# Mutating a minibinder against a Dysgonomonas ADP-ribosylglycohydrolase family protein

A phenylalanine near the end of the target chain is the landmark of this site, met by side chains from each of the binder's helices. The target is an ADP-ribosylglycohydrolase family protein, possibly a single domain of it, from an unclassified Dysgonomonas. The binder is a three-helix minibinder of 69 residues. All structures and binding changes here come from computer modelling, not measurement.

Target sequence: MASCVIITYIVHRHLANQVVLKSDILSIANEYNSRTTEYIELAYQNNINALALDEYGKIGYTLKTLSAALWAYNYSSDFYSGIRTIIEKGGDADTNGAVTGALLGLKFGLNSIPKSLIKNLVGNDILVNKINSFIALQ

Starting binder: DFKALLRKDFKPILPYNKEKKLDFIYGLVMGFSAVVREKDDDDDDDDAEEEIEEFRQDVIEVLDEFINQ

Co-folded model of the target and the binder:
């Protein structure tokens, strides 16, 4: 479950107001396998095409999602432009968009998300109420 | 399974402050929704809204699991 541990690490760094370090992520990845390390290295190259997001790789799709989200976290200038870049590369775009959005939300903050997108979410009172209940947990 | 992914993503953020939880969850939901709407710009809009609603229900179910434990 390398993706879960790496996402948790990123969350911890943001909560501590500390930068996310490539060396820490590689250290985590090396405890799993060389394929995880390979996808992390690709996420730190400013060449999104190297991620090959549009190629089928059933076993590697979770790692591709992690690499896409981490790439966008590293190289995006804002929330929406990062999401659009991931969309344009295809693949499992729905999953990639969800995980990328989670990391970009942490990086840029809720106020950076276009108000038109938030308006559509606010129109779903059940979901908003559940989110509010969840965030109140400790 | 997409709900399994959501469970793994939401669990680590539980002990954190409300604002970071909001940033994470709203980012996740908006990222998915934007992808679905962008893919459907020349197709039937009903398909996009149905897929987004299924996603919302998945998120609600997973959130409920944490709220009710």
């Amino acid at each position: 479950m390398a993706s879960c541990v790496i996402i948790t690490y990123i969350v911890h760094r943001h909560l501590a107001n500390q930068v996310v370090l490539k060396s820490d992520i590689l250290s985590i990845a090396n405890e799993y396998n060389s394929r995880t390390t390979e996808y992390i290295e690709l996420a730190y190259q400013n060449n999104i095409n190297a991620l090959a997001l549009d190629e089928y790789g059933k076993i590697g799709y979770t790692l591709k999602t992690l690499s896409a989200a981490l790439w966008a976290y590293n190289y995006s200038s804002d929330f929406y432009s990062g999401i659009r870049t991931i969309i344009e590369k295809g693949g499992d775009a729905d999953t990639n968009g969800a995980v990328t959005g989670a990391l970009l939300g942490l990086k840029f903050g809720l106020n950076s998300i276009p108000k038109s997108l938030i308006k559509n979410l606010v129109g779903n009172d059940i979901l908003v109420n559940k989110i509010n209940s969840f965030i109140a947990l400790q | 399974d997409f709900k399994a992914l959501l469970r793994k993503d939401f669990k680590p953020i539980l002990p954190y402050n409300k604002e970071k939880k909001l940033d994470f969850i709203y980012g996740l939901v908006m990222g998915f929704s934007a992808v679905v709407r962008e893919k459907d710009d020349d197709d039937d809009d009903d398909d996009a809204e149905e897929e987004i609603e299924e996603f919302r229900q998945d998120v609600i179910e997973v959130l409920d699991e944490f709220i009710n434990q």

Every mutation is in the binder. Each variant is compared with the reference, the best design so far, which at first is the starting binder.

1. L5F replaces a helix 1 leucine that only grazes target T95 and V99. Is predicted binding stronger or weaker? Neither; it is about equal, and the reference stays. The phenylalanine finds no steady partner, which may be why its extra bulk adds nothing here.

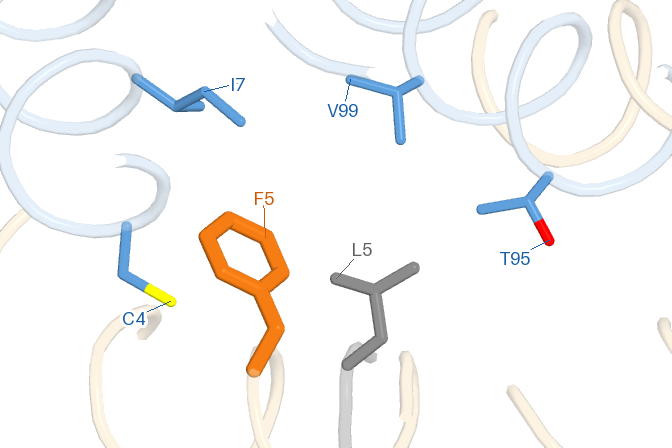
L5F is shown with the old side chain in gray, the new one in orange, and target C4, I7, T95 and V99 in blue. The close-ups each come from a single predicted structure, whose polar contacts are dashed; only those that persist from model to model count as bonds in the text.

2. I13V shortens a helix 1 side chain resting on target V11 and F134. Would it hurt the binder's grip? No, binding is predicted to hold steady. The valine meets target T8 instead, perhaps an even trade.

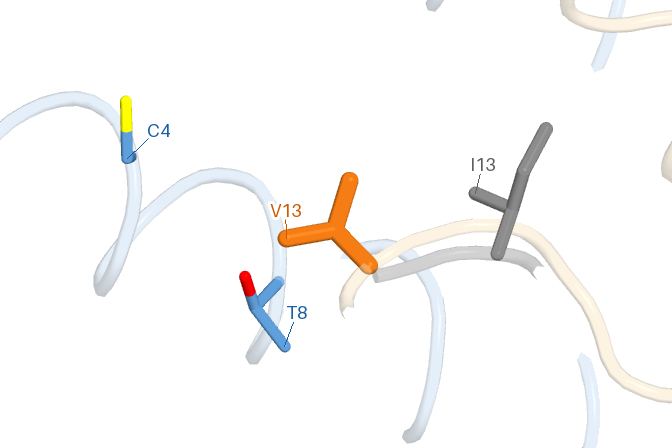
I13V appears with target C4 and T8, the old binder overlaid on the new pose.

3. L28T puts a smaller, polar residue in helix 2, where leucine lies against target A98 and A102. What does it do to the modelled strength of the complex? Nothing notable. Threonine keeps the contact with target A98, suggesting that the reach to A102 is dispensable.

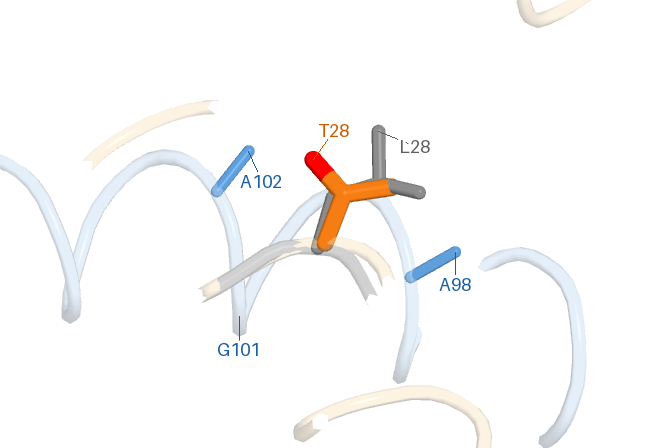
L28T is drawn beside target A98, G101 and A102.

4. Y16L removes a helix 1 tyrosine that touches target V11, H12 and L15 and hydrogen-bonds to H12. What is its predicted effect? Neutral. Leucine merely brushes target L15, so neither the ring nor its hydrogen bond seems essential.

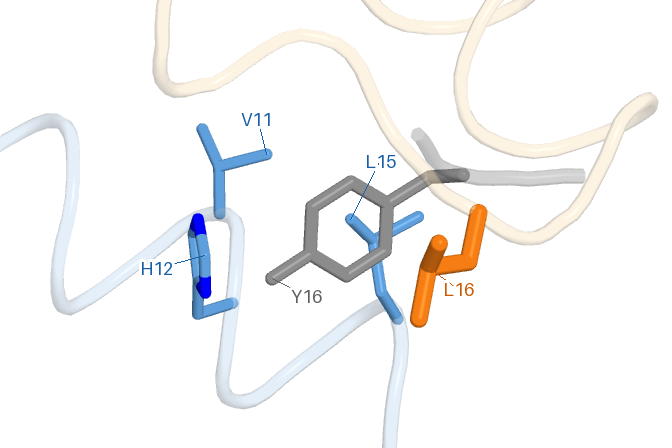
Y16L is shown with target V11, H12 and L15.

5. E51R reverses the charge of a helix 3 glutamate lying near target D94, which is also negative. What is the likely effect? A loss in predicted binding, so E51 stays. Arginine forms a salt bridge with target D94, normally a favorable exchange for repulsion, so the contacts do not explain the loss.

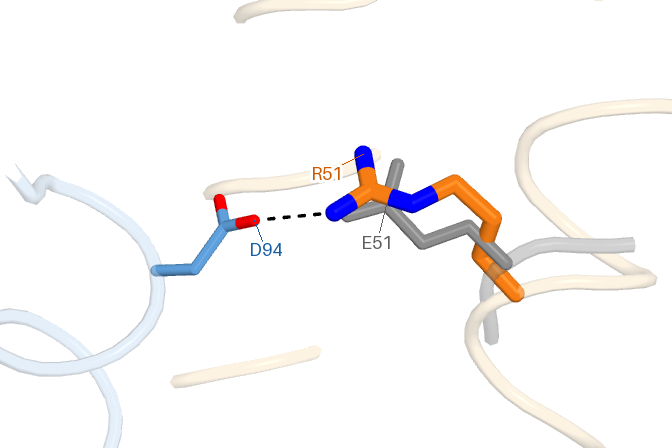
E51R is shown alongside target D94.

6. I13L changes the branching of the helix 1 residue that meets target V11 and F134. Can it be regarded as beneficial? No, it is computed to be inconsequential. Leucine keeps both partners. Taken with I13V, this suggests that the position accepts several aliphatic shapes.

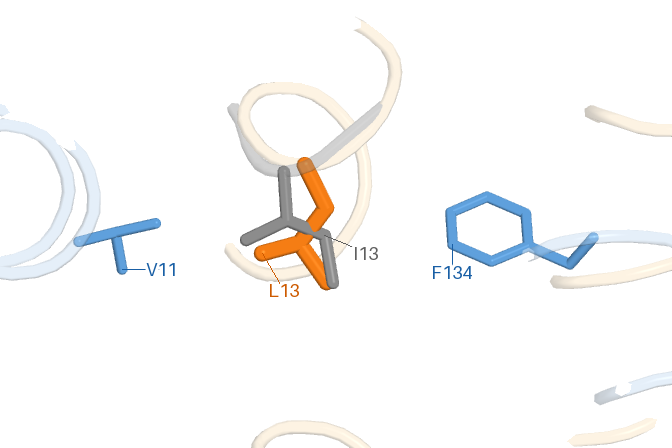
I13L appears with target V11 and F134.

7. E53L replaces a helix 3 glutamate that scarcely reaches target N124. Is predicted binding stronger or weaker? Stronger, and this variant becomes the reference. Leucine makes no steady target contact, leaving the gain unexplained by direct packing. An effect on the binder's own helix or overall charge is possible.

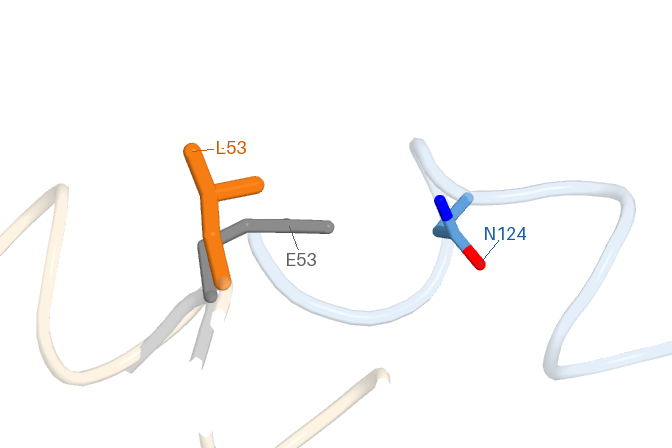
E53L is drawn with target N124.

8. L22P puts proline early in helix 2, where leucine leans on target I135. Would it hurt the binder's grip? Yes, predicted binding weakens greatly. Proline touches target I131 and I135, but helix 1 loses contacts with target C4, T8 and V99. Lacking a backbone amide hydrogen, proline may distort helix 2 and shift its neighbor.

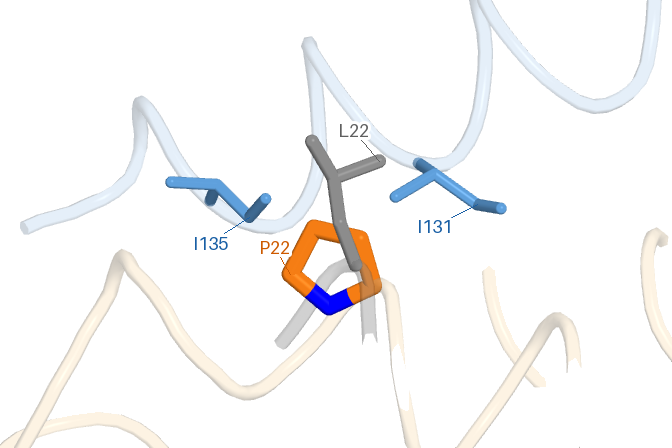
L22P is shown with target I131 and I135.

9. I60R replaces a helix 3 isoleucine nestled against target I126, L127 and K130. What does it do to the modelled strength of the complex? It weakens it. Arginine keeps target I126 and L127 but loses K130. A positive charge probably suits this greasy patch beside a lysine poorly.

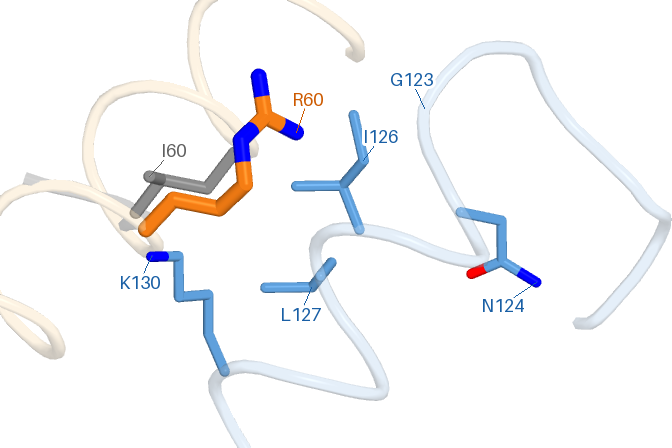
I60R appears with target G123, N124, I126, L127 and K130.

10. R37L removes a helix 2 arginine that rests on target N120. What is the predicted effect? Neutral. Leucine only skims target L117 and N120, so the arginine's contact appears to contribute little.

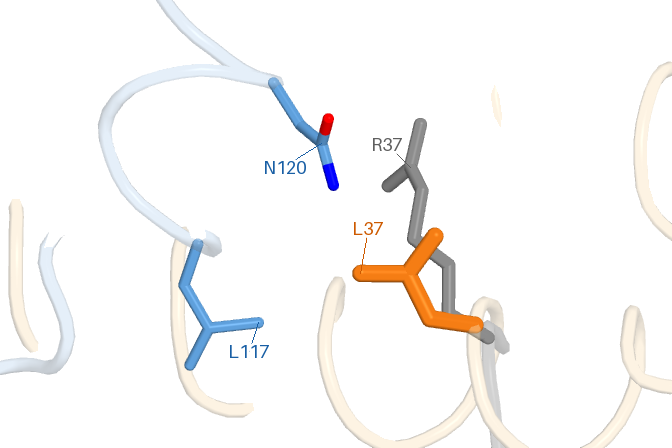
R37L is drawn with target L117 and N120.

11. N17L changes an asparagine at the end of helix 1 that has no steady target partner. What is the likely effect? A gain in predicted binding, and N17L joins E53L in the reference. Leucine settles against target V11, plausibly burying more nonpolar surface. Contacts also shift along the helix, with binder F2 moving from target A98 to D94 and T95, so the benefit may not be purely local.

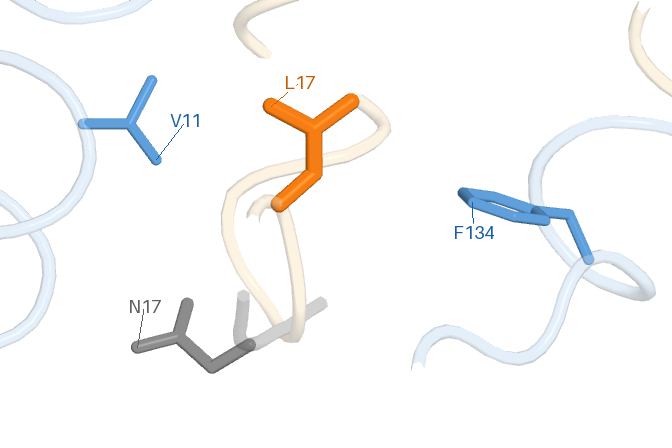
N17L appears with target V11 and F134, the old binder overlaid on the new pose.

12. R56Y replaces a helix 3 arginine lying along target G123 and L127. Can it be regarded as beneficial? No, it makes no real difference to computed binding. Tyrosine keeps those partners and adds target L121 and N124. Losses elsewhere, including binder Y26 against target I113, may offset the wider footprint.

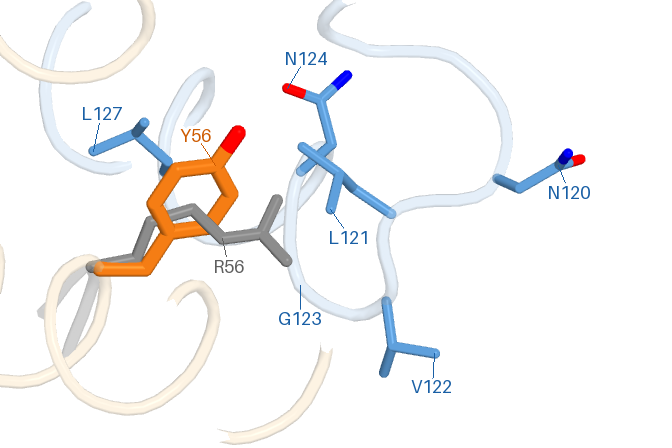
R56Y is shown with target N120 through N124 and L127.

13. E38I replaces a helix 2 glutamate that hydrogen-bonds to target Y80, forms a salt bridge with R84 and touches I87. Is predicted binding stronger or weaker? Much weaker. Isoleucine lies against target Y80 and I87 but can make neither polar interaction, which probably accounts for the drop.

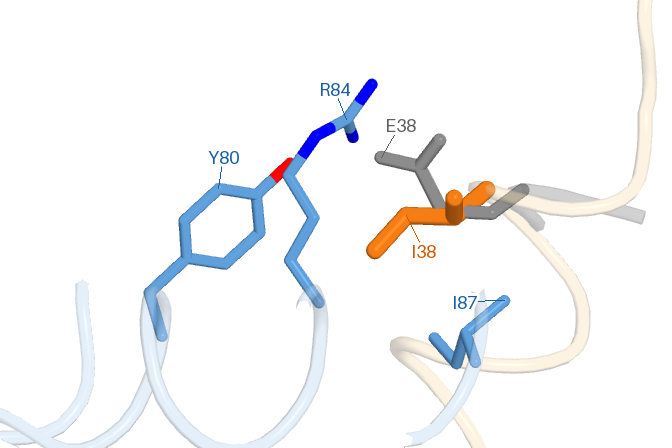
E38I is drawn with target Y80, R84 and I87.

14. G27A adds a methyl group to a helix 2 glycine in glancing contact with target F79, A98, G101, A102 and I113. Would it hurt the binder's grip? Yes, the predicted loss is large. The variant cannot be placed reliably on the target, so its contacts are unknown. The helices may approach too closely here to admit even a methyl group.

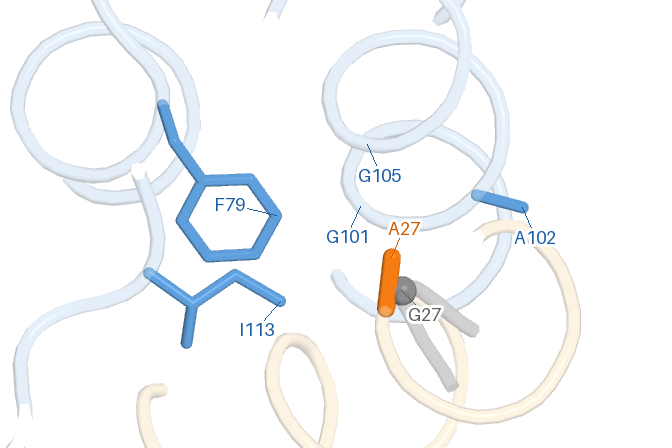
G27A is shown with target F79, G101, A102, G105 and I113.

15. L5F returns, now alongside E53L and N17L, replacing a helix 1 leucine that just brushes target T95. What does it do to the modelled strength of the complex? It strengthens it, and the variant becomes the reference. The ring now sits against target Y61, T95 and V99. Since the same mutation was neutral earlier, the intervening changes may have positioned helix 1 so that the ring can reach this patch.

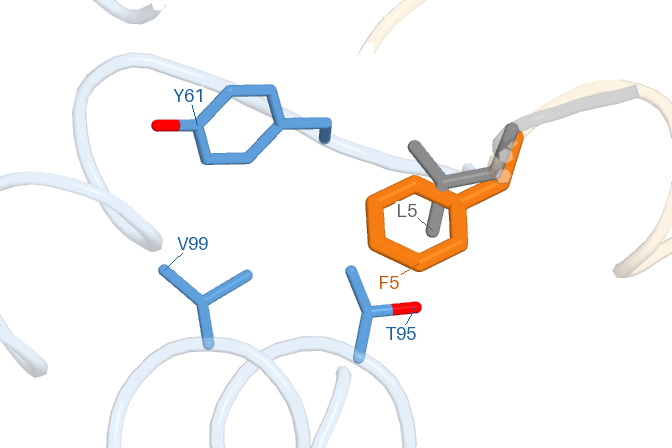
L5F appears with target Y61, T95 and V99.

16. D23N neutralizes a helix 2 aspartate that touches target G109 and hydrogen-bonds to the backbone of L110. What is the predicted effect? Negative. Asparagine loses the hydrogen bond and makes only faint contact nearby. A charged carboxylate is probably the better acceptor for that backbone amide.

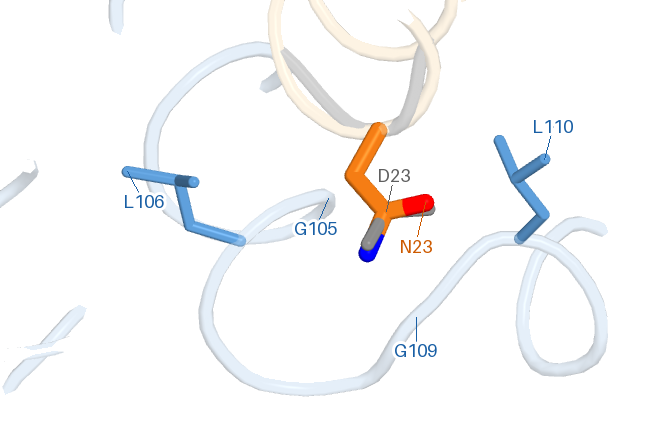
D23N is drawn with target G105, L106, G109 and L110.

17. Y16E puts an acid in helix 1, where tyrosine now rests on target T8 and H12. What is the likely effect? A loss in predicted binding. Glutamate keeps both contacts and hydrogen-bonds to target H12, while binder E38 loses its salt bridge with target R84. Because leucine was tolerated here, the added charge or that lost bridge is a likelier cause than the missing ring.

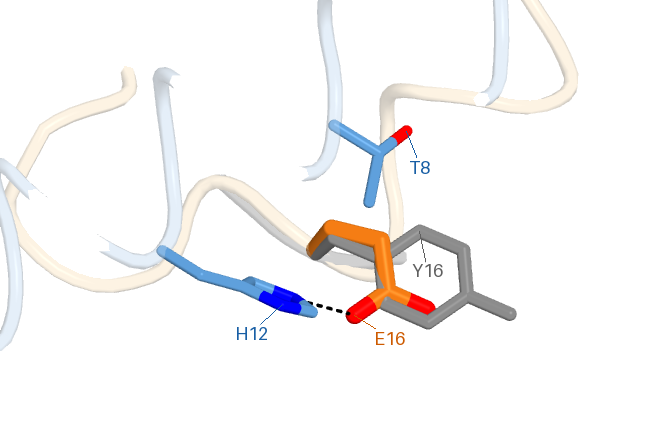
Y16E is shown with target T8 and H12.

18. E19G removes a side chain that touches target L15 from the loop between binder helices 1 and 2. Can it be regarded as beneficial? No, it is predicted to be highly detrimental. Glycine only grazes target I135, and binder K21 loses its packing and hydrogen bond with target I131. A more flexible loop may hold the neighboring helices less well.

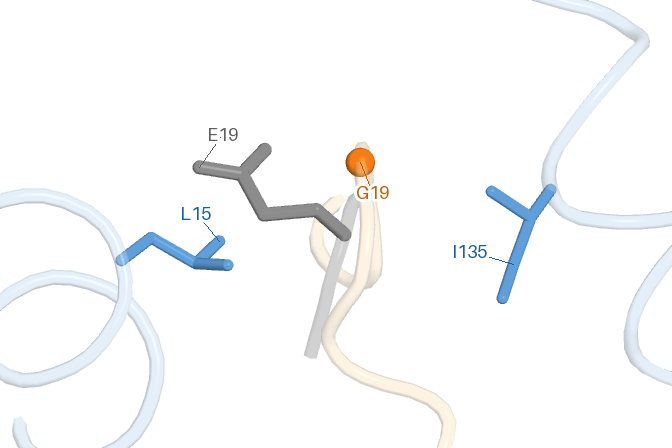
E19G appears with target L15 and I135.

The best design overall is variant 15, which carries L5F, N17L and E53L. It is predicted to bind far better than the starting binder, and its interface is modelled with confidence.

Final binder: DFKAFLRKDFKPILPYLKEKKLDFIYGLVMGFSAVVREKDDDDDDDDAEEEILEFRQDVIEVLDEFINQ

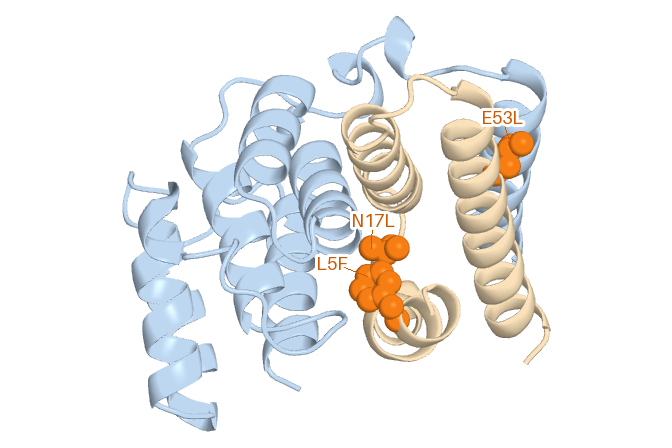
The final complex shows the target in pale blue and the binder in pale orange, with the L5F, N17L and E53L side chains as orange spheres.

The predictions favor a binder whose helix 2 fits closely against the target, with glycine at 27 and polar anchors on either side: aspartate at 23 for the backbone of target L110, and glutamate at 38 for target Y80 and R84. They also favor nonpolar side chains on the flanking helices: leucine at 17 against target V11, isoleucine at 60 against target L127 and K130, and, with L17 and L53 present, phenylalanine at 5 against target Y61, T95 and V99. Leucine at 53 is favored for reasons the contacts do not reveal. Binder L14, K21, F66 and I67 surround the landmark, target F134, though no variant tests them.

Binder positions 13, 28, 37 and 56 tolerate the substitutions tried, and position 16 tolerates leucine. The predictions argue against proline at 22, glycine at 19, added bulk at 27, loss of the acids at 23 and 38, glutamate at 16, and arginine at 60 or 51, even though the last offers the target a new salt bridge.